Substitutions in a nanobody against the immunity protein Imm1

The target was immunity protein Imm1 from Actinokineospora alba: MHVLTTTAPFGATLRTTDGGGVASELVVGIHDNRGALYYSDDTGSWYTHGPTPDDHGPVYAEVDFPDHSEIPAADIRAALTEYVHKQARPIGVTWKQDPFAG

The starting binder was a nanobody (VHH): QVQLQESGGGLVQAGGSLRLSCAASGTVRILSVRGWYRQAPGKEREFVAAIEGSIATNYADSVKGRFTISRDNAKNTVYLQMNSLKPEDTAVYYCAVDRFRSSRGYEPEYWGQGTQVTVSS

Predicted complex (target, then binder):
Amino acid sequence: MHVLTTTAPFGATLRTTDGGGVASELVVGIHDNRGALYYSDDTGSWYTHGPTPDDHGPVYAEVDFPDHSEIPAADIRAALTEYVHKQARPIGVTWKQDPFAG
Amino acid sequence: QVQLQESGGGLVQAGGSLRLSCAASGTVRILSVRGWYRQAPGKEREFVAAIEGSIATNYADSVKGRFTISRDNAKNTVYLQMNSLKPEDTAVYYCAVDRFRSSRGYEPEYWGQGTQVTVSS
Repeated sequence: MHVLTTTAPFGATLRTTDGGGVASELVVGIHDNRGALYYSDDTGSWYTHGPTPDDHGPVYAEVDFPDHSEIPAADIRAALTEYVHKQARPIGVTWKQDPFAG
Repeated sequence: QVQLQESGGGLVQAGGSLRLSCAASGTVRILSVRGWYRQAPGKEREFVAAIEGSIATNYADSVKGRFTISRDNAKNTVYLQMNSLKPEDTAVYYCAVDRFRSSRGYEPEYWGQGTQVTVSS
């Protein structure tokens, strides 16, 4: 797999399915050494919560994320591997629950 | 630049059903919130339903259990299935897309032209 470095923003959506429907959704954005994640299932939705409180709502390609959602790209890559393997919300990153889903 | 086109409105008897569609032209981001609002004569436009991503939904209390919002990413289209319609549901229905996902929640930026729904008693 050619995953070395990219100079362009990257965005993707991964999903799991059950019984003919979407069971969970992971939306990812990465640029350089930073990125963000959105996760949703039938129990709620979450964004990653980054270590710096003053980042600006990051945008990667066509994917917008809330303020303070940016984390290191290495953590994004590890979380993607975890999601593919476990088909559940990754636990190796810090999450903040999305207030939209109410 | 996003343009929205509603369809599926019309006249229906109370207790009936309608399905509204909102096709978007242009790029709509996956995390942009897409929604439906309605406005009855002499009333303010009110929130009906919204969807973020493919799963997360929110509904006005007056429509919970009767209306269902869904989306088809391949067609860039959002649907509003309206069941058990009441005369109080009579309104012009507008679809909308938010400006961006923010901590302030859903804030519509792009609007369709609207489609009339009339529910007779």

The site spanned strands bearing target R15, E25, V27, Y38 and Y47, an acidic loop holding E62 and D64, and a C-terminal stretch with D98 and F100. Both chains are numbered sequentially, without an antibody numbering scheme. Every structure and every effect on binding here was computed, and none was measured. Each round altered the incumbent, the best design so far, and was judged against it.

Round 1 tried G53L+S54T in CDR2, which would probably compromise binding severely. Binder G53 had just grazed target E25, while S54 hydrogen-bonded to target R15 and E25. The variant could not be placed reliably. Leucine adds bulk and restricts the backbone, and threonine adds a methyl beside the hydroxyl, so either may have disturbed this polar contact.

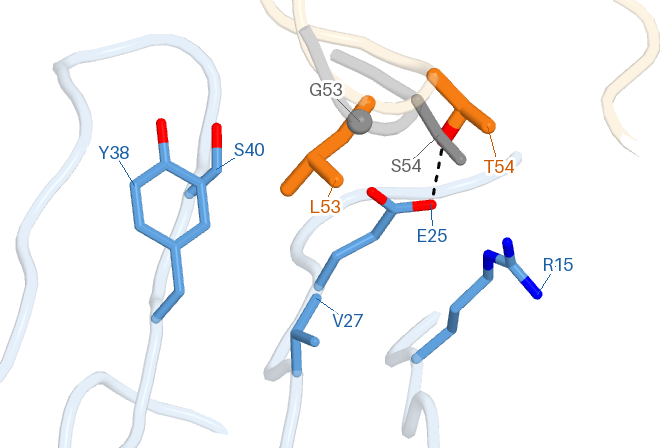
G53L+S54T near target R15, E25 and V27, with old side chains in gray, new ones in orange and target residues in blue. Dashes in these pictures mark polar contacts in a single prediction; the text follows the consensus of the predictions, so the two can differ.

In round 2, the I55V+R101K variant was predicted to be a far worse binder than the incumbent. Binder I55, in CDR2, had lain against target V22, S24, E25 and D41. Binder R101, in CDR3, had hydrogen-bonded to target Y47 and formed a salt bridge with D98. Valine is shorter and lysine has fewer hydrogen-bond donors, but with no dependable complex, neither could be singled out.

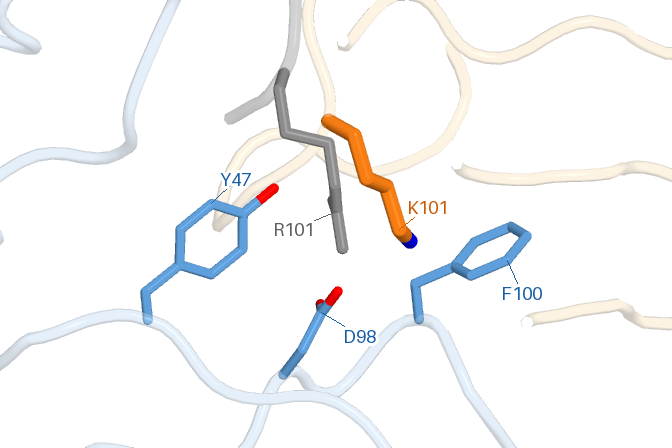
R101K overlaid on the earlier pose, beside target Y47, D98 and F100.

Modeling in round 3 suggested that S103L greatly loosened binding. This CDR3 serine had no consistent contact with the target, yet the leucine variant found no convincing placement. The contacts did not explain the loss.

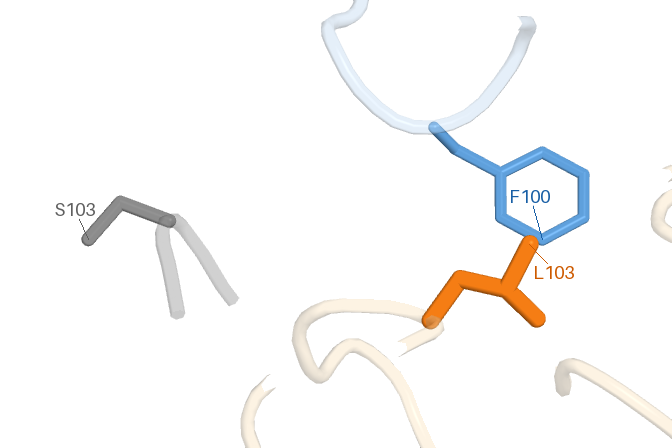
S103L overlaid on the earlier pose, near target F100.

Round 4 tested V33P, which on this prediction would make binding much weaker. Binder V33, in CDR1, had rested against target F100, and the variant had no trustworthy pose. Proline lacks a backbone NH and restricts the chain, so it may have distorted the surface that received the aromatic ring.

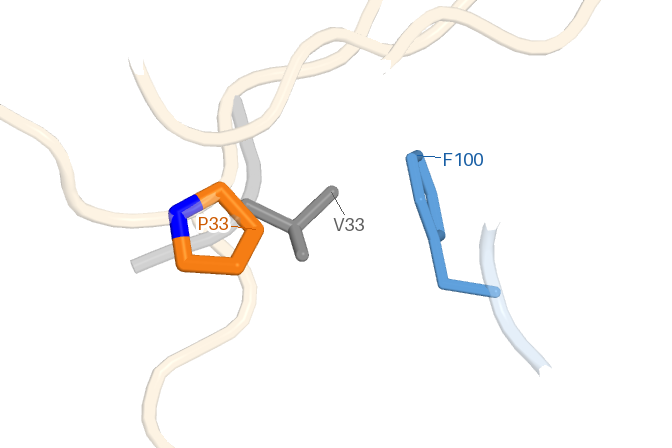
V33P overlaid on the earlier pose, next to target F100.

The R29S+I30P variant of round 5 was computed to be a stronger binder than the incumbent. In CDR1, R29 had lain against target E62 and D64, forming a salt bridge with the latter, whereas S29 only brushed E62, V63 and D64. Binder I30 had packed against target V27, and P30 met V63 instead. Proline may have steadied the loop in a useful shape, although the two effects were not separated. Both substitutions were carried forward.

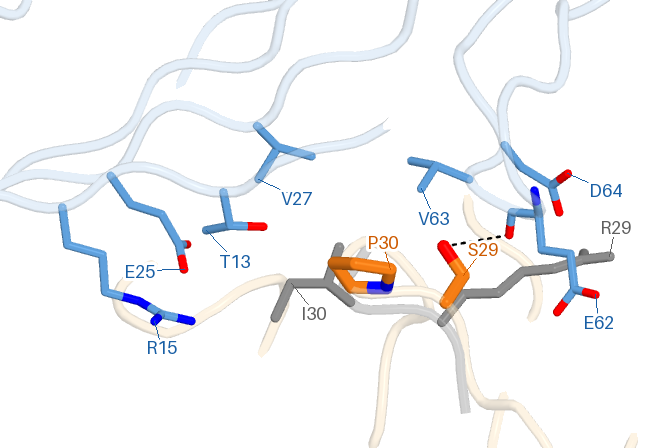
R29S+I30P with target V27, E62, V63 and D64.

Round 6 introduced N58K in CDR2, and binding was expected to stay about the same. The asparagine's hydrogen bond to the backbone of target F100 gave way to lysine packing against that residue. Elsewhere, binder T27 gained a hydrogen bond to target E62, and binder I55 gained contact with target E25. The exchanges apparently balanced, and the incumbent stayed.

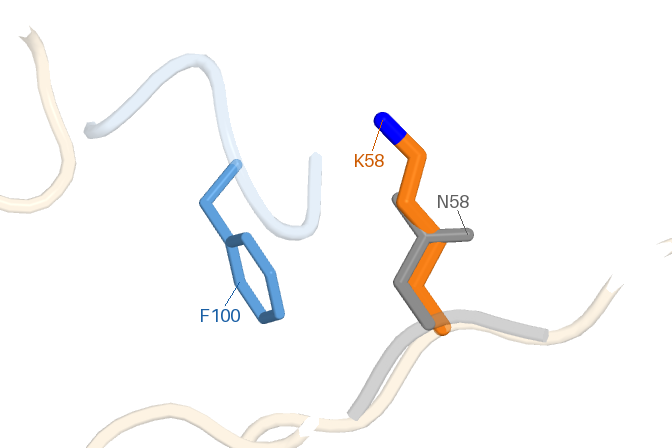
N58K beside target F100.

L31P+S103A, in round 7, would probably impair binding badly. Binder L31, in CDR1, had nestled among target V27, Y38, V63 and F65, while binder S103 now skimmed target F100. No reliable complex emerged. Losing leucine's reach into that hydrophobic patch was a plausible cause, but the alanine could also have contributed.

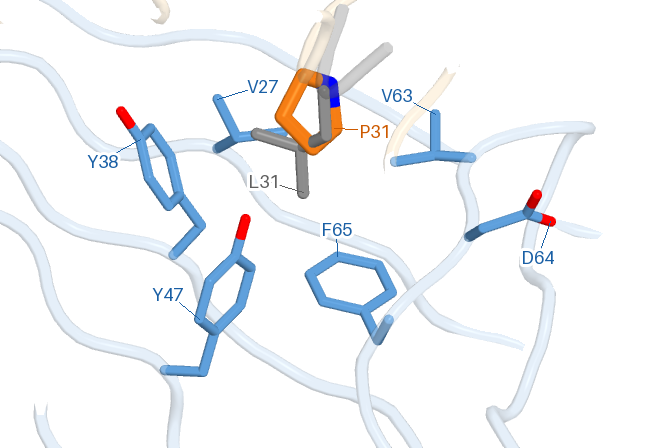
L31P among target V27, Y38, V63 and F65.

In round 8, the E52K variant was predicted to bind better than the incumbent. Binder E52, in CDR2, had packed against target Y38 and F100 and hydrogen-bonded to Y47, but its negative charge sat close to target D98. Lysine kept those contacts and formed a salt bridge with D98, so turning repulsion into attraction was the likely benefit. Binder Y106 also gained contacts with target D98 and F100, and binder I55 with target E25. K52 joined the incumbent.

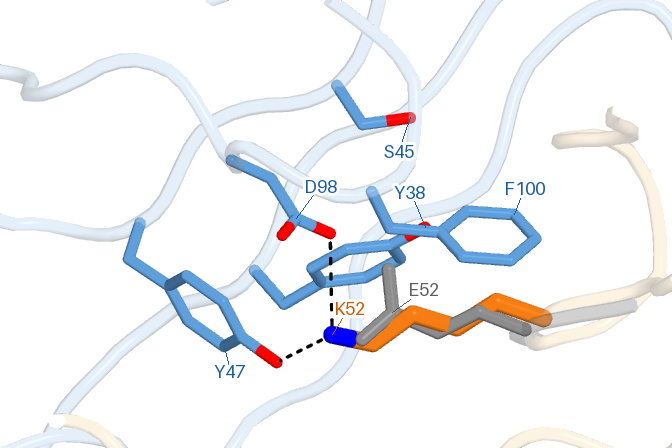
E52K with target Y38, Y47, D98 and F100.

Round 9 modeled G53K+I55V and pointed to much looser binding. Binder G53 had sat at the edge of target E25, and binder I55 had covered target V22, S24, E25, S40 and D41. A lysine near E25 might look attractive, but the variant could not be positioned with confidence. Both substitutions echoed earlier losses, a larger residue at 53 and valine at 55, and neither was tested alone.

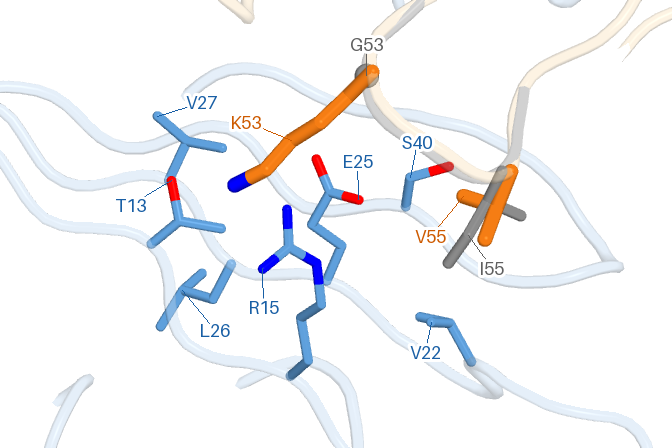
G53K+I55V overlaid on the earlier pose, near target R15, V22, E25 and S40.

S102A, in round 10, would make binding no different on this prediction. The CDR3 serine had rested on target P66, and alanine only grazed target D67. The hydroxyl and its peripheral contact seemed to matter little, and the incumbent was retained.

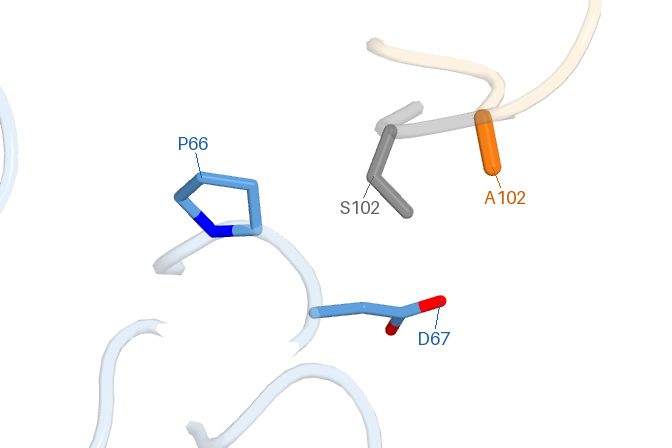
S102A near target P66 and D67.

Round 11 set I51V+S102F against the incumbent, and it was computed to be an equivalent binder. Binder position 51 stayed marginal to target F100 with either side chain. Binder F102 left target P66, packed against target A101 and made a backbone-to-backbone hydrogen bond with target F100. Binder F47 and N58 also reached target A101, and the binder's own F100 met target D64. However, binder A50 and Y106 lost target F100, and Y106 lost target D98. This apparently even trade was not kept.

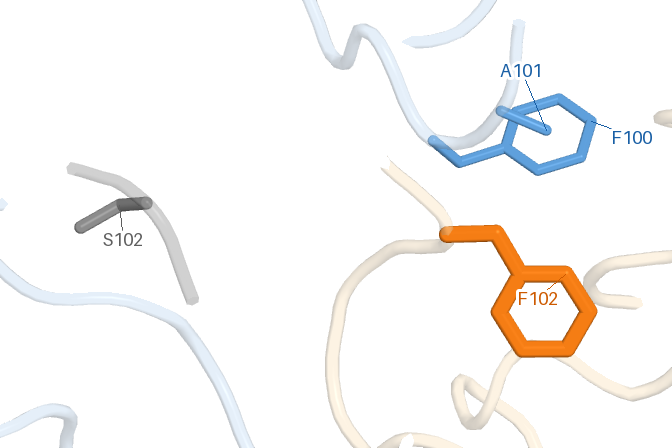
S102F by target F100 and A101, with the earlier binder overlaid on the new pose.

With S29R+T57M in round 12, binding was expected to remain about level. Binder R29 restored the salt bridge to target D64, while binder L31 lost contact with target F65. Binder position 57 hardly reached target F100 as threonine or methionine. The recovered salt bridge brought no net gain, hinting that proline had mattered more than serine in round 5. The incumbent stood.

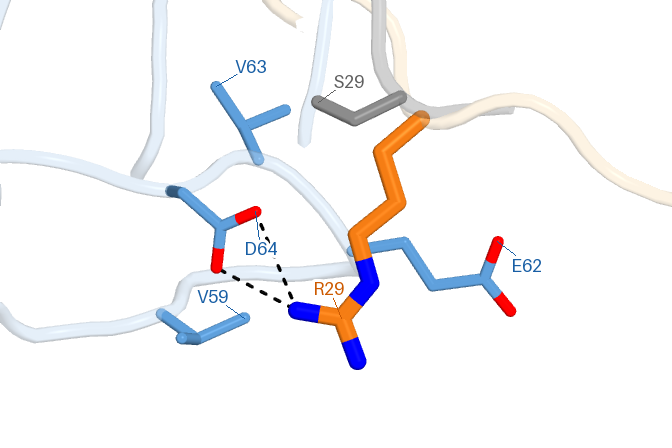
S29R beside target E62, V63 and D64.

Round 13 made I55L, which would probably weaken binding drastically. Binder I55 had fitted against target V22, S24, E25, S40 and D41, but its isomer yielded no credible pose. Leucine branches one carbon farther from the backbone, so this spot appeared to select for shape as well as hydrophobicity. That reading also fitted the two valine variants.

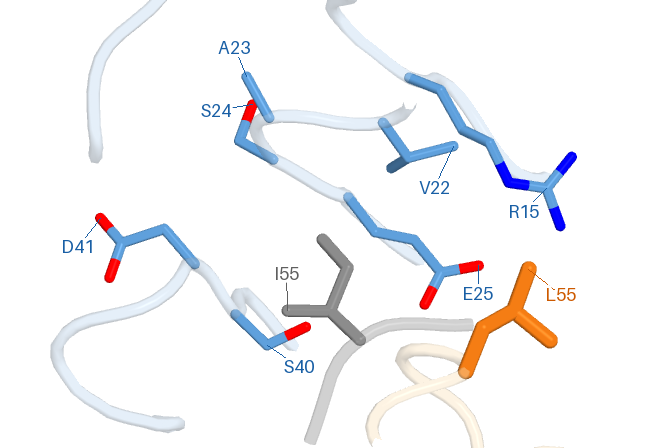
I55L with target V22, S24, E25, S40 and D41.

The L31F+S54R variant of round 14 was predicted to be a much poorer binder. It altered both the binder leucine in the target's hydrophobic patch and the binder serine bonded to target R15 and E25, and no dependable complex resulted. Phenylalanine may have crowded the patch, or arginine may have been too large and been repelled by R15.

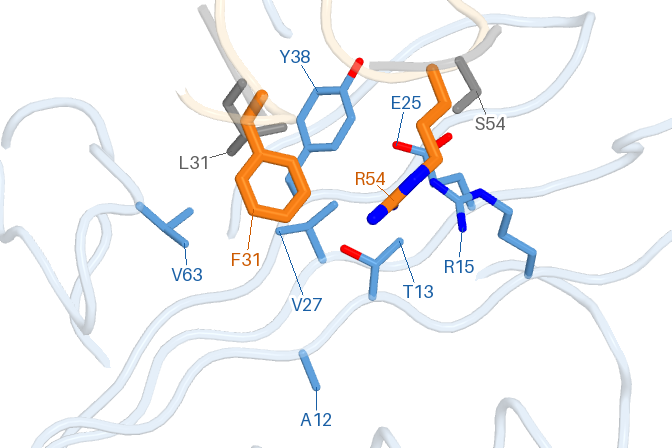
L31F+S54R overlaid on the earlier pose, near target R15, E25, V27, Y38 and V63.

In round 15, the modeled complex suggested that S54G loosened binding. Glycine kept the backbone hydrogen bond to target E25 but lost the side-chain bonds to R15 and E25, and binder I55 lost contact with target D41. This single substitution indicated that the serine hydroxyl contributed, although the pose survived without it.

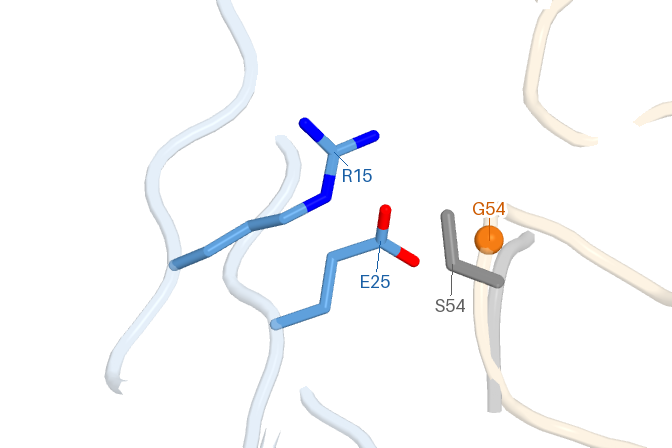
S54G beside target R15 and E25.

Round 16 combined N58K+F100R, which on this prediction would make binding stronger. Binder K58, like the asparagine, packed against target F100 and hydrogen-bonded to its backbone. The binder's own F100, in CDR3, had lain on target Y47 and P66, whereas R100 formed salt bridges with target E62 and D64. Binder S103 gained a backbone hydrogen bond with target F100, while binder Y106 lost target D98 and F100. Since N58K alone had been neutral in an earlier incumbent, arginine's match to the acidic loop was the likelier cause. Both substitutions were carried forward.

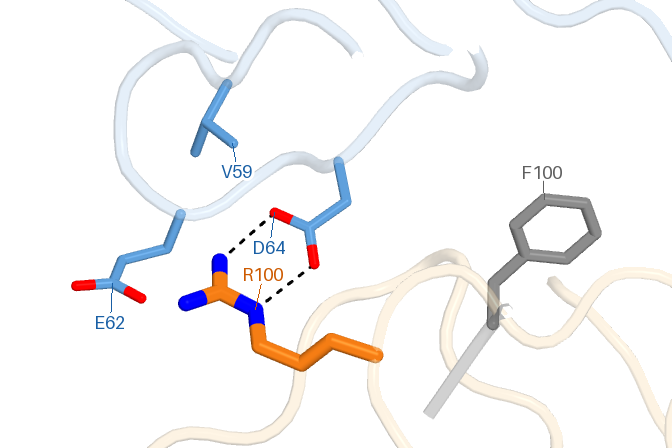
F100R with target V59, E62 and D64, with the earlier binder overlaid on the new pose.

Set against that incumbent, the R100Y+S103L variant of round 17 was computed to be a weaker binder. Binder Y100 gave up the salt bridges to target E62 and D64 and found no lasting contact. Binder L103 packed against target P99 in place of the serine's backbone bond to target F100. The lost charge probably mattered, but S103L had been harmful alone in round 3 and may have shared the cost.

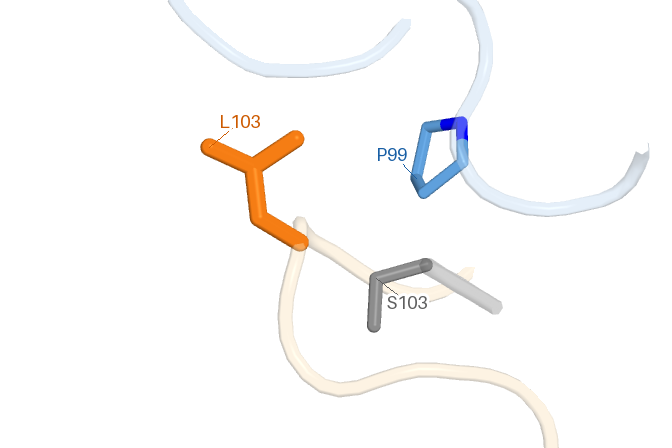
S103L by target P99, with the earlier binder overlaid on the new pose.

The best design overall came from round 16 and carried R29S+I30P+E52K+N58K+F100R. It had a confidently modeled interface and was predicted to bind far better than the starting nanobody: QVQLQESGGGLVQAGGSLRLSCAASGTVSPLSVRGWYRQAPGKEREFVAAIKGSIATKYADSVKGRFTISRDNAKNTVYLQMNSLKPEDTAVYYCAVDRRRSSRGYEPEYWGQGTQVTVSS

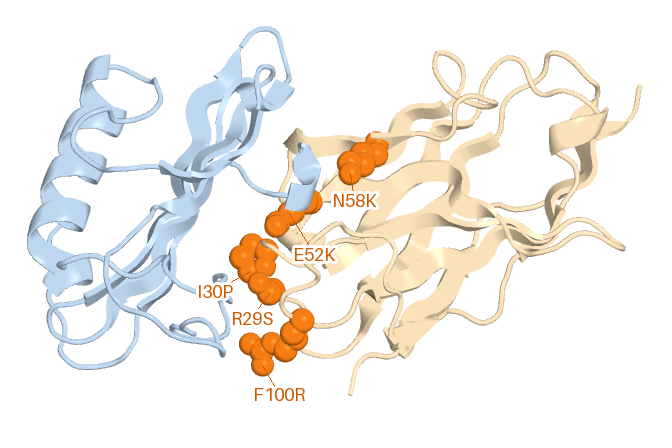
The final complex, with the target in pale blue, the binder in pale orange and side chains that differ from the start as orange spheres.

The predictions favored positive side chains facing the target's acidic residues: binder K52 at target D98, and binder R100 at target E62 and D64. Binder R101 also ended up paired with D64. Charge did not help everywhere, since restoring arginine at binder position 29 brought no evident gain.

They also favored closely fitted hydrophobic residues: binder L31 among target V27, Y38, V63 and F65, binder P30 on target V63, and binder I55 across target V22, S24, E25, S40 and D41. Binder V33, A50, K52, A56 and K58 surrounded target F100. Binder position 54 preferred serine, with its small hydroxyl side chain bonded to target R15 and E25.

The predictions argued against a negative charge at binder position 52, proline at 33, glycine at 54, and leucine at 55 or 103. Replacing binder L31, G53 or R101 also looked risky, though these were only tested in pairs. Binder positions 51, 57 and 102 tolerated the substitutions tried, with no predicted benefit.